# Tuning a nanobody against a PepSY-like domain protein

The target is a putative beta-lactamase-inhibitor-like PepSY-like domain-containing protein from Bacteroidota.

Target sequence: MTVIIANALCMGLFAQEKEGKSITPPDNVRAAFKKTFTGVSKVKWEKEGNDYEVNFVQQKKEMSAVFDSKGTWKETEEEIAVASLPAAAASYVKSHYNSTKIKEVAKITKAGGVVNYEAEVNKTDVIFDAQGNFIKEEKDSD

Starting nanobody, numbered sequentially: DVQLVESGGGLVQPGGSLRLSCAASESLSNINIMAWYRQGPGEQRELVAVIYGDGSATYADSVKGRFTISRDNAKNMVYLLMSNLRPEDTAVYYCNRLFQGPWGQGTQVTVSS

Predicted structure:
């Protein structure tokens, strides 16, 4: 009886992880989401460290948001048109990624008002500040 | 749907103040987050201030200490009091729920000598 089964919960969680399935968030977090975003569909929740990420569609736009365990909104990510990437960020990609085509762009708005832009180039996410200045790159490891 | 109408913009000198208003067509008591946004010439719309149903607020670093967001549930109003205005605060200001279109026409704020 290993374990692990352990605790049947572990087997259940392991199976869910293998399927890449969403989790069930705490009731207060789900309620905070419902009061924050209306007219949503395709809602899927994931654990993100000690926080909860929700992926959804609103007004035909792919969205995600992060809430903490108290239901406080922390950030929203929305996919935006490639042309909406700040010019400085677009120039950075052209010069540092050998003019590789940008696959996707996202705008990340944090609760403190900080805006970041994320450009996906060659399986790498390149992160910029609101003015298009380079911050960092992250390998796509999902 | 809640209709939101912005007003109170205008031309003001650097260091001046303005109060923007956002009138809601329905009760704000069921809306957790109300926000002010702005869009400067050639820029993307950005979040300026957020107010929660419990009255707590957060601000963009660029406006912290100068702007105050508030809400008046009895009047279904959200306000943005802007003090010590700078030329870089020049923008069209919008009120909305968090990232939910459609957007109104906004109210123009111009800070110029």
């Amino acid at each position: 009886m290993t374990v692990i089964i352990a605790n049947a919960l572990c087997m259940g969680l392991f199976a869910q992880e293998k399927e890449g399935k969403s989790i069930t968030p705490p009731d207060n977090v789900r309620a905070a989401f419902k009061k924050t975003f209306t007219g949503v569909s395709k809602v899927k929740w994931e654990k993100e460290g000690n926080d909860y990420e929700v992926n959804f569609v609103q007004q035909k736009k792919e969205m995600s948001a992060v809430f903490d365990s108290k239901g406080t909104w922390k950030e929203t990510e929305e996919e935006i048109a490639v042309a909406s990437l700040p010019a400085a960020a677009a120039s950075y990609v052209k010069s540092h990624y050998n003019s590789t085509k940008i696959k996707e762009v996202a705008k990340i708005t944090k609760a403190g008002g900080v805006v970041n832009y994320e450009a996906e180039v060659n399986k790498t996410d390149v992160i910029f500040d609101a003015q298009g200045n380079f911050i960092k790159e992250e390998k796509d490891s999902d | 749907d809640v209709q939101l109408v912005e007003s109170g913009g205008g031309l003001v000198q650097p260091g001046g103040s303005l109060r923007l208003s956002c009138a809601a067509s329905e009760s704000l008591s069921n809306i957790n987050i109300m926000a002010w946004y702005r869009q400067g010439p050639g820029e993307q719309r950005e979040l300026v201030a957020v107010i929660y149903g419990d009255g707590s607020a957060t601000y963009a670093d660029s406006v912290k200490g100068r702007f105050t967001i508030s809400r008046d549930n009895a009047k279904n109003m959200v306000y943005l009091l802007m003090s010590n205005l700078r030329p870089e605060d020049t923008a069209v200001y919008y009120c909305n729920r968090l990232f939910q279109g459609p957007w109104g026409q906004g109210t123009q704020v111009t800070v110029s000598s």

All structures and binding effects here come from computational predictions of the complex, not from measurements.

## 1. N32->K and Y52->R

The likely effect of N32->K in CDR1 with Y52->R in CDR2 is that predicted binding gets weaker. Neither the starting nanobody nor this variant docks reliably in the model, so contacts cannot explain the difference. The starting sequence remains the baseline.

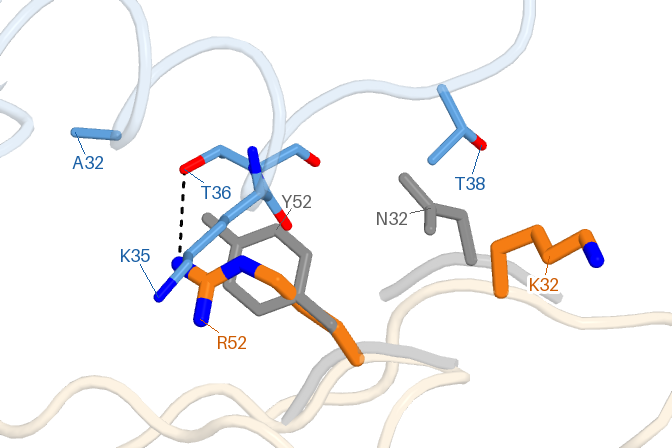
N32->K and Y52->R near target A32, K35, T36 and T38, with the old binder overlaid on the new pose (old side chains gray, new ones orange, target residues blue). Here and below, any dashes link polar atoms that lie close in one sampled model; the description keeps to bonds found in a majority of the models.

## 2. Y52->N

With Y52->N alone, the binder is predicted to be tighter than the baseline. A credible pose appears, with N52 just grazing target T72 and W73. Such light contact suggests that the benefit comes from removing a bulky ring, which may let CDR2 settle beside this target loop. The substitution is kept.

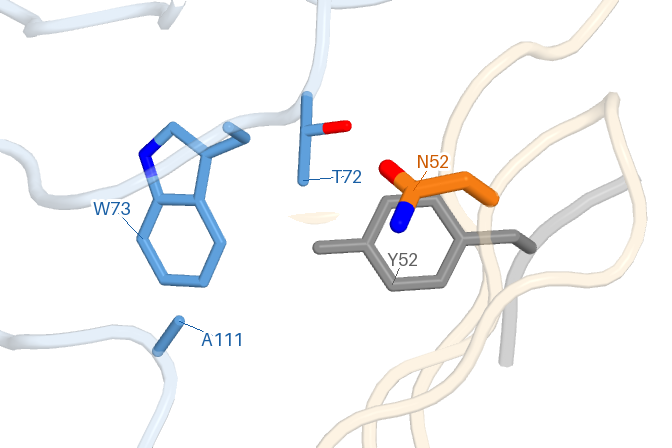
Y52->N with target T72, W73 and A111.

## 3. T58->P

In the T58->P variant, predicted recognition of the target is about equal to the baseline's. In CDR2, T58 rests against target A111 and hydrogen-bonds to its backbone. Proline keeps the packing but has no hydroxyl for the bond. Binder N32 and L47 also lose their packing against target A32 and G113, respectively. These contacts apparently matter little here, and T58 stays.

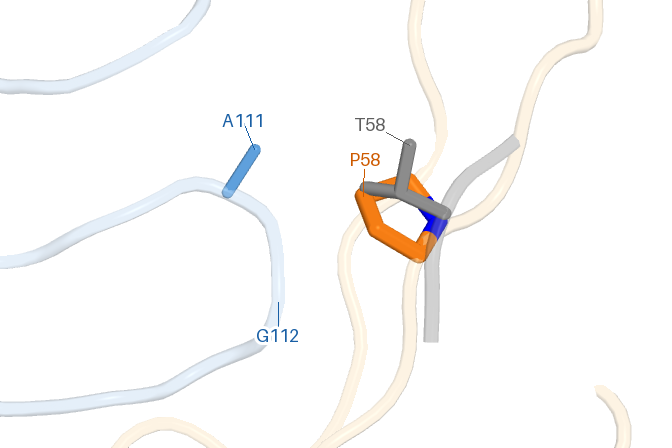
T58->P with target A111 and G112.

## 4. Y59->F and L98->A

Combining Y59->F in CDR2 with L98->A in CDR3 is expected to weaken binding. In the baseline, Y59 only brushes target G112, while L98 lies against target W73. The variant cannot be placed reliably. Alanine may be too short to cover the tryptophan ring, although the paired change prevents assigning blame. Neither is kept.

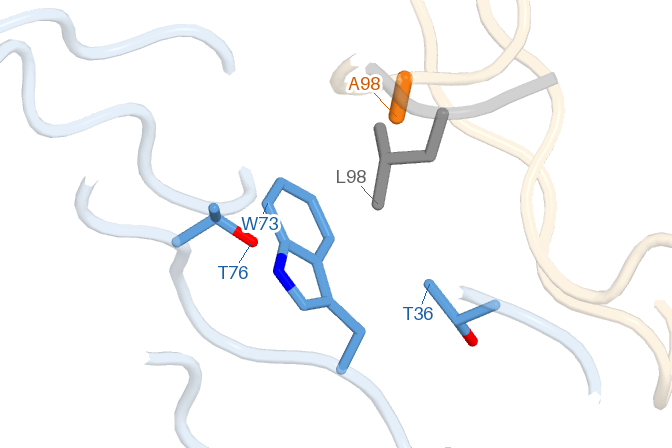
L98->A with target T36, W73 and T76.

## 5. V50->L and T58->G

The CDR2 pair V50->L and T58->G gives a binder that is predicted to be far tighter than the baseline. L50 sits against target W73, as valine did. G58 gives up threonine's hydrogen bond and only skims target A111, G112 and G113.

Elsewhere, binder Y59 gains a backbone-to-backbone hydrogen bond with target G112, and binder R97 bonds to the backbone of target K35, while binder N32 loses its packing against target A32. Leucine may fill the space beside the tryptophan better, and glycine may let the two backbones approach, but their contributions are not separated. Both enter the baseline.

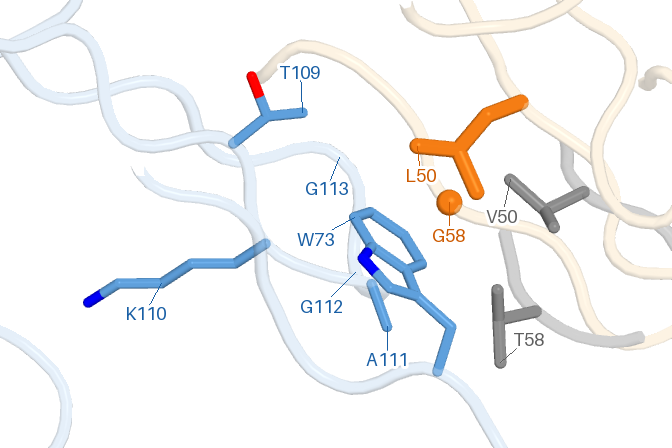
V50->L and T58->G with target W73 and T109 through G113.

## 6. N32->H

In the N32->H variant, modelled recognition is poorer than in the baseline. Both CDR1 residues pack against target K35 and T36 and share a backbone hydrogen bond with that lysine. Histidine, however, trades asparagine's bond to target T36 for one to the backbone of target G71. Binder Q100 gains a bond to the target T36 backbone, apparently without compensating. The compact amide seems the better fit for this helix, so N32 stays.

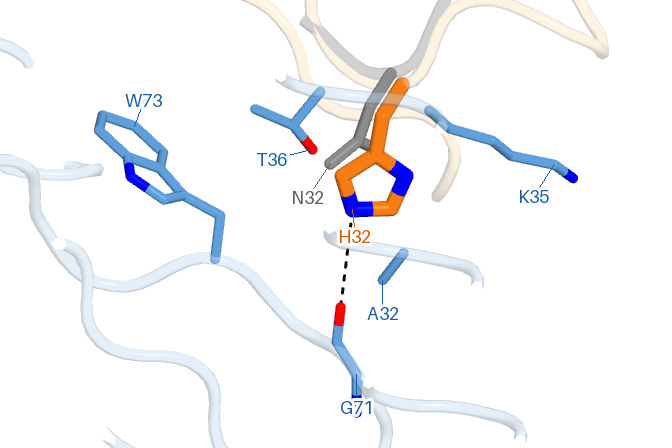
N32->H with target K35, T36, G71 and W73.

## 7. Y59->N and L98->I

The expected effect of Y59->N with L98->I is that binding gets neither stronger nor weaker. N59 retains the bond to target G112, as is reasonable for an interaction between backbones. I98 only grazes target W73 and T109, with less packing on the ring than leucine had. Binder L50 gains contact with target G113, while binder R97 loses its bond to target K35. These changes may offset each other, and the baseline stands.

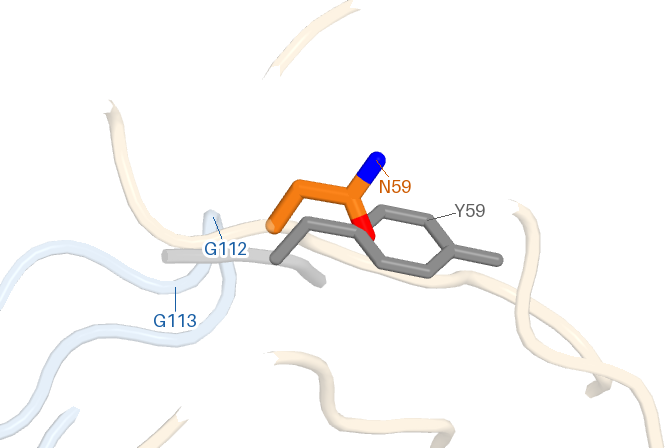
Y59->N with target G112 and G113.

## 8. G55->D

With G55->D, predicted binding is on par with the baseline. Neither residue at this CDR2 position makes a persistent contact with the target, which probably explains why the added charge matters so little. G55 is retained.

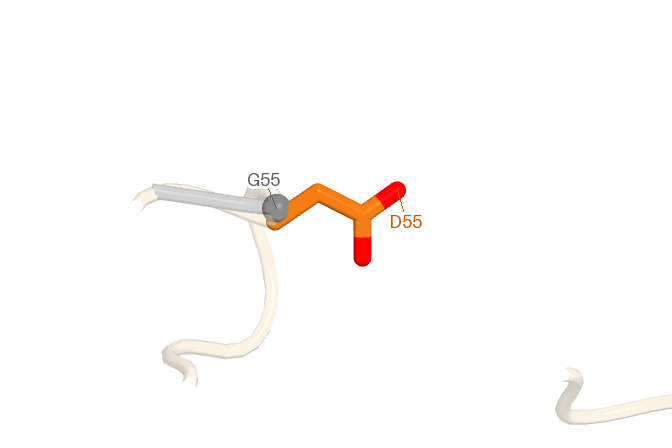
G55->D, with no target residue near enough to draw.

## 9. L50->F and F99->D

In the variant carrying L50->F and F99->D, predicted recognition is far poorer. F50 still meets target W73 and also reaches target A111. In CDR3, F99 had nestled among target F37, W73, T76 and T109. Aspartate loses that packing and puts a negative charge near target E78.

The pose shifts, and binder Y59, R97 and Q100 lose their bonds to target G112, K35 and T38, respectively. Q100 instead packs against target F37 and bonds to target Q58. Charge repulsion is a plausible cause, though the larger ring at binder position 50 could contribute. Both substitutions are dropped.

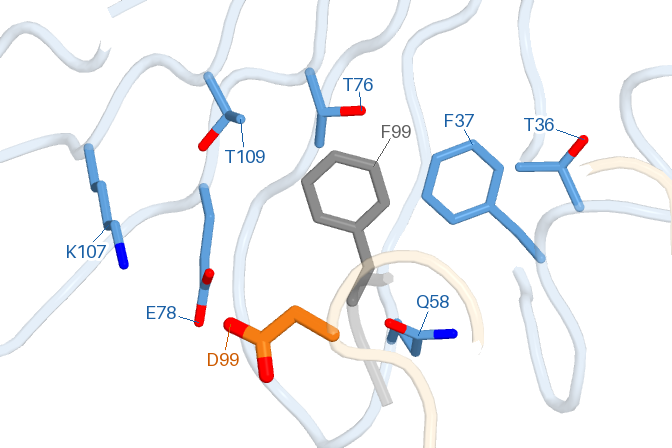
F99->D with target F37, T76, E78, K107 and T109.

## 10. N52->G and L98->R

Together, N52->G and L98->R are expected to make binding much weaker. Both original residues touch target W73, N52 lightly and L98 more fully, and the variant has no dependable pose. A charged arginine may be a poor replacement for nonpolar packing, while glycine could loosen CDR2. The baseline is unchanged.

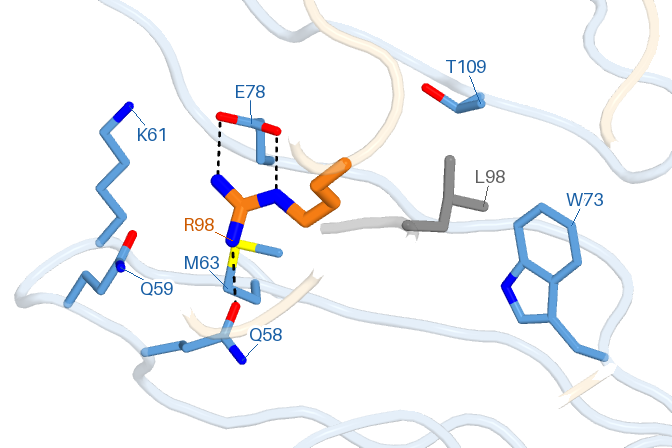
L98->R with target Q58, M63, W73, E78 and T109.

## 11. I33->T and G58->S

With I33->T and G58->S, the binder is predicted to be far looser than the baseline. I33 in CDR1 had packed against target T36 and W73, with binder G58 skimming the target loop from A111 to G113. The model now finds no convincing placement. Since binder position 58 previously held the larger threonine without losing the pose, added polarity at 33 is the more tempting explanation, though it is not isolated. Neither is kept.

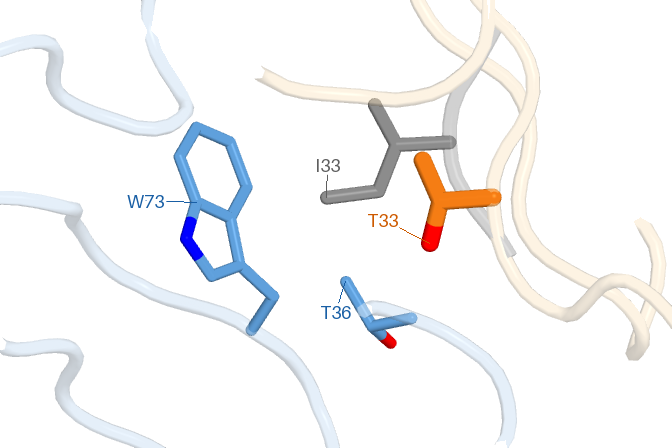
I33->T with target T36 and W73.

## 12. I33->V and F99->Q

In the variant combining I33->V and F99->Q, predicted recognition improves over the baseline. V33 keeps a nonpolar contact with target W73 but no longer packs against target T36. Q99 exchanges aromatic packing for hydrogen bonds to target E78 and K107. A neutral amide can donate to the carboxylate and accept from the lysine, which may explain why it suits a site where aspartate faced a like charge.

Binder Q100 now packs against target F37 and bonds to target Q58 and the T36 backbone, giving up target T38. Binder R97 loses its bond to target K35. Both substitutions are carried forward, and the credit belongs to the pair.

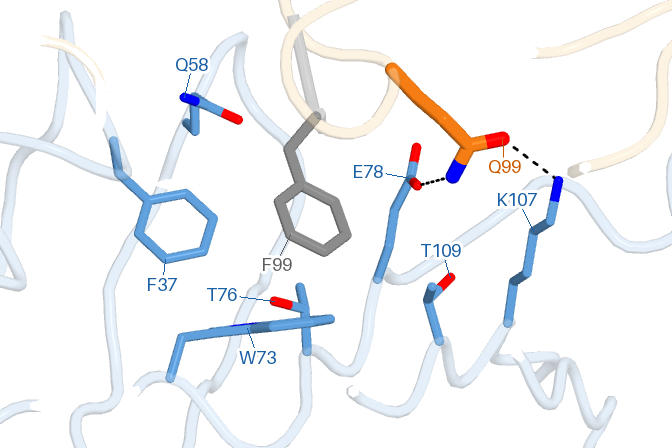
F99->Q with target F37, W73, E78 and K107.

## 13. D54->R

The predicted effect of D54->R in CDR2 is that binding gets weaker. Aspartate hydrogen-bonds to target T72, whereas the longer arginine bonds to the backbone of target K70. Farther away, binder S29 and Q99 lose their bonds to target K35 and K107, respectively. The change in length and charge may disturb how the loops sit, so D54 stays.

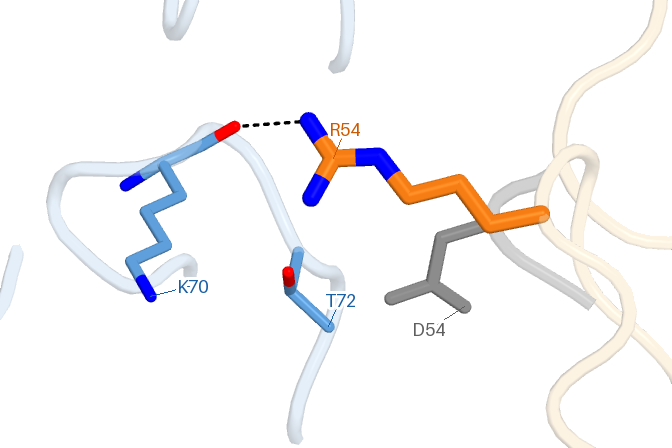
D54->R with target K70 and T72.

## 14. Y59->E and L98->S

Pairing Y59->E with L98->S is expected to leave the binder much looser than the baseline. Y59 had supplied the backbone bond to target G112 and L98 the packing against target W73, but no trustworthy pose remains. Losing leucine's nonpolar surface fits the earlier alanine and arginine results, although glutamate could also be harmful. Both are discarded.

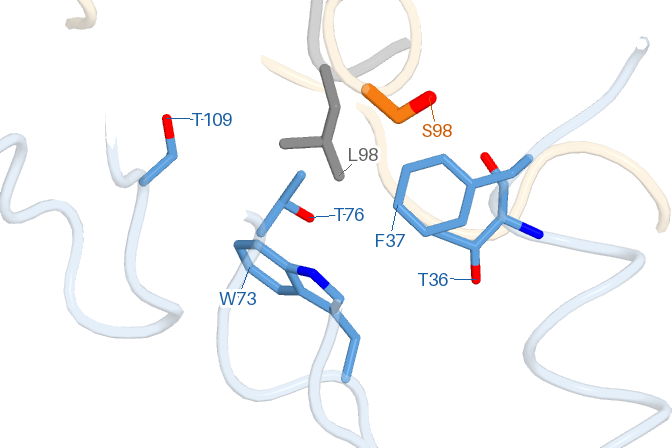
L98->S with target T36, F37, W73, T76 and T109, with the variant overlaid on the earlier design's pose.

## 15. S29->N and Y59->R

In the variant with S29->N and Y59->R, computed recognition roughly matches the baseline's. In CDR1, the backbone of S29 bonds to target K35, whereas N29 only brushes it. R59 preserves the backbone bond with target G112, again suggesting that this interaction does not need tyrosine. Neither substitution is adopted.

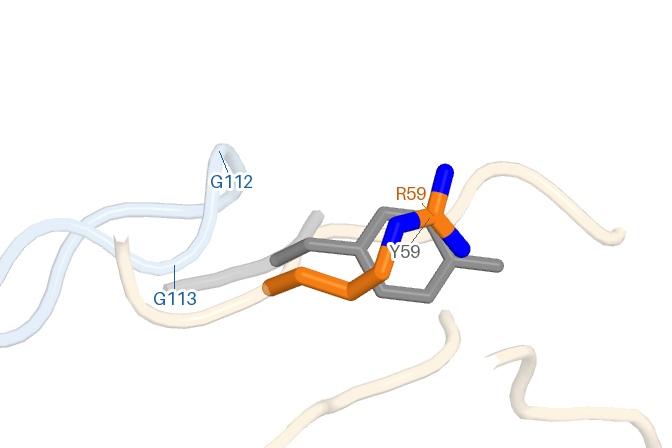
Y59->R with target G112 and G113.

## The resulting design

The best design carries I33->V, V50->L, Y52->N, T58->G and F99->Q. It is predicted to bind far better than the starting nanobody, and its interface is modelled with confidence.

Final sequence: DVQLVESGGGLVQPGGSLRLSCAASESLSNINVMAWYRQGPGEQRELVALINGDGSAGYADSVKGRFTISRDNAKNMVYLLMSNLRPEDTAVYYCNRLQQGPWGQGTQVTVSS

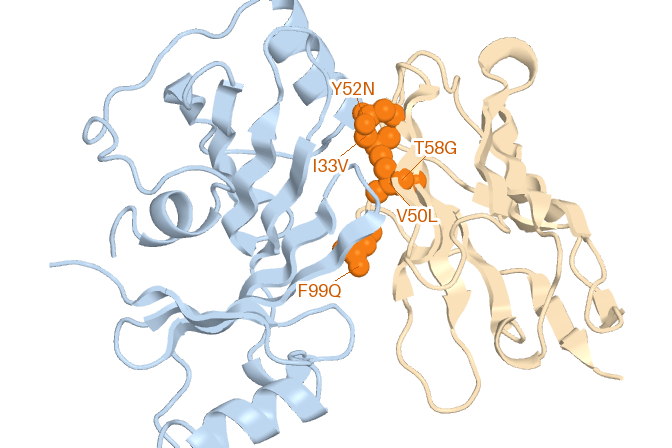
The whole final complex, with the target pale blue, the binder pale orange and side chains that differ from the start as orange spheres.

## What this target wants from a binder

The predictions favor aliphatic side chains around target W73, supplied by binder V33, L50 and L98. Beside them, a compact N52 packs against the tryptophan and bonds to its backbone, while D54 bonds to target T72.

Around that core, they favor neutral amides: binder N32 at target K35 and T36, Q99 bridging target E78 and K107, and Q100 against target T36, F37 and Q58. Near target G112, backbone access seems to matter most. Binder position 59 makes its bond there as tyrosine, asparagine or arginine, and G58 is favored in combination with L50. Framework L47 adds packing against target G113 and V115.

On the binder, the predictions argue against tyrosine at 52, histidine at 32 and arginine at 54. Evidence from paired substitutions also cautions, less firmly, against a negative charge at 99, a polar residue at 33, and small or charged replacements for L98.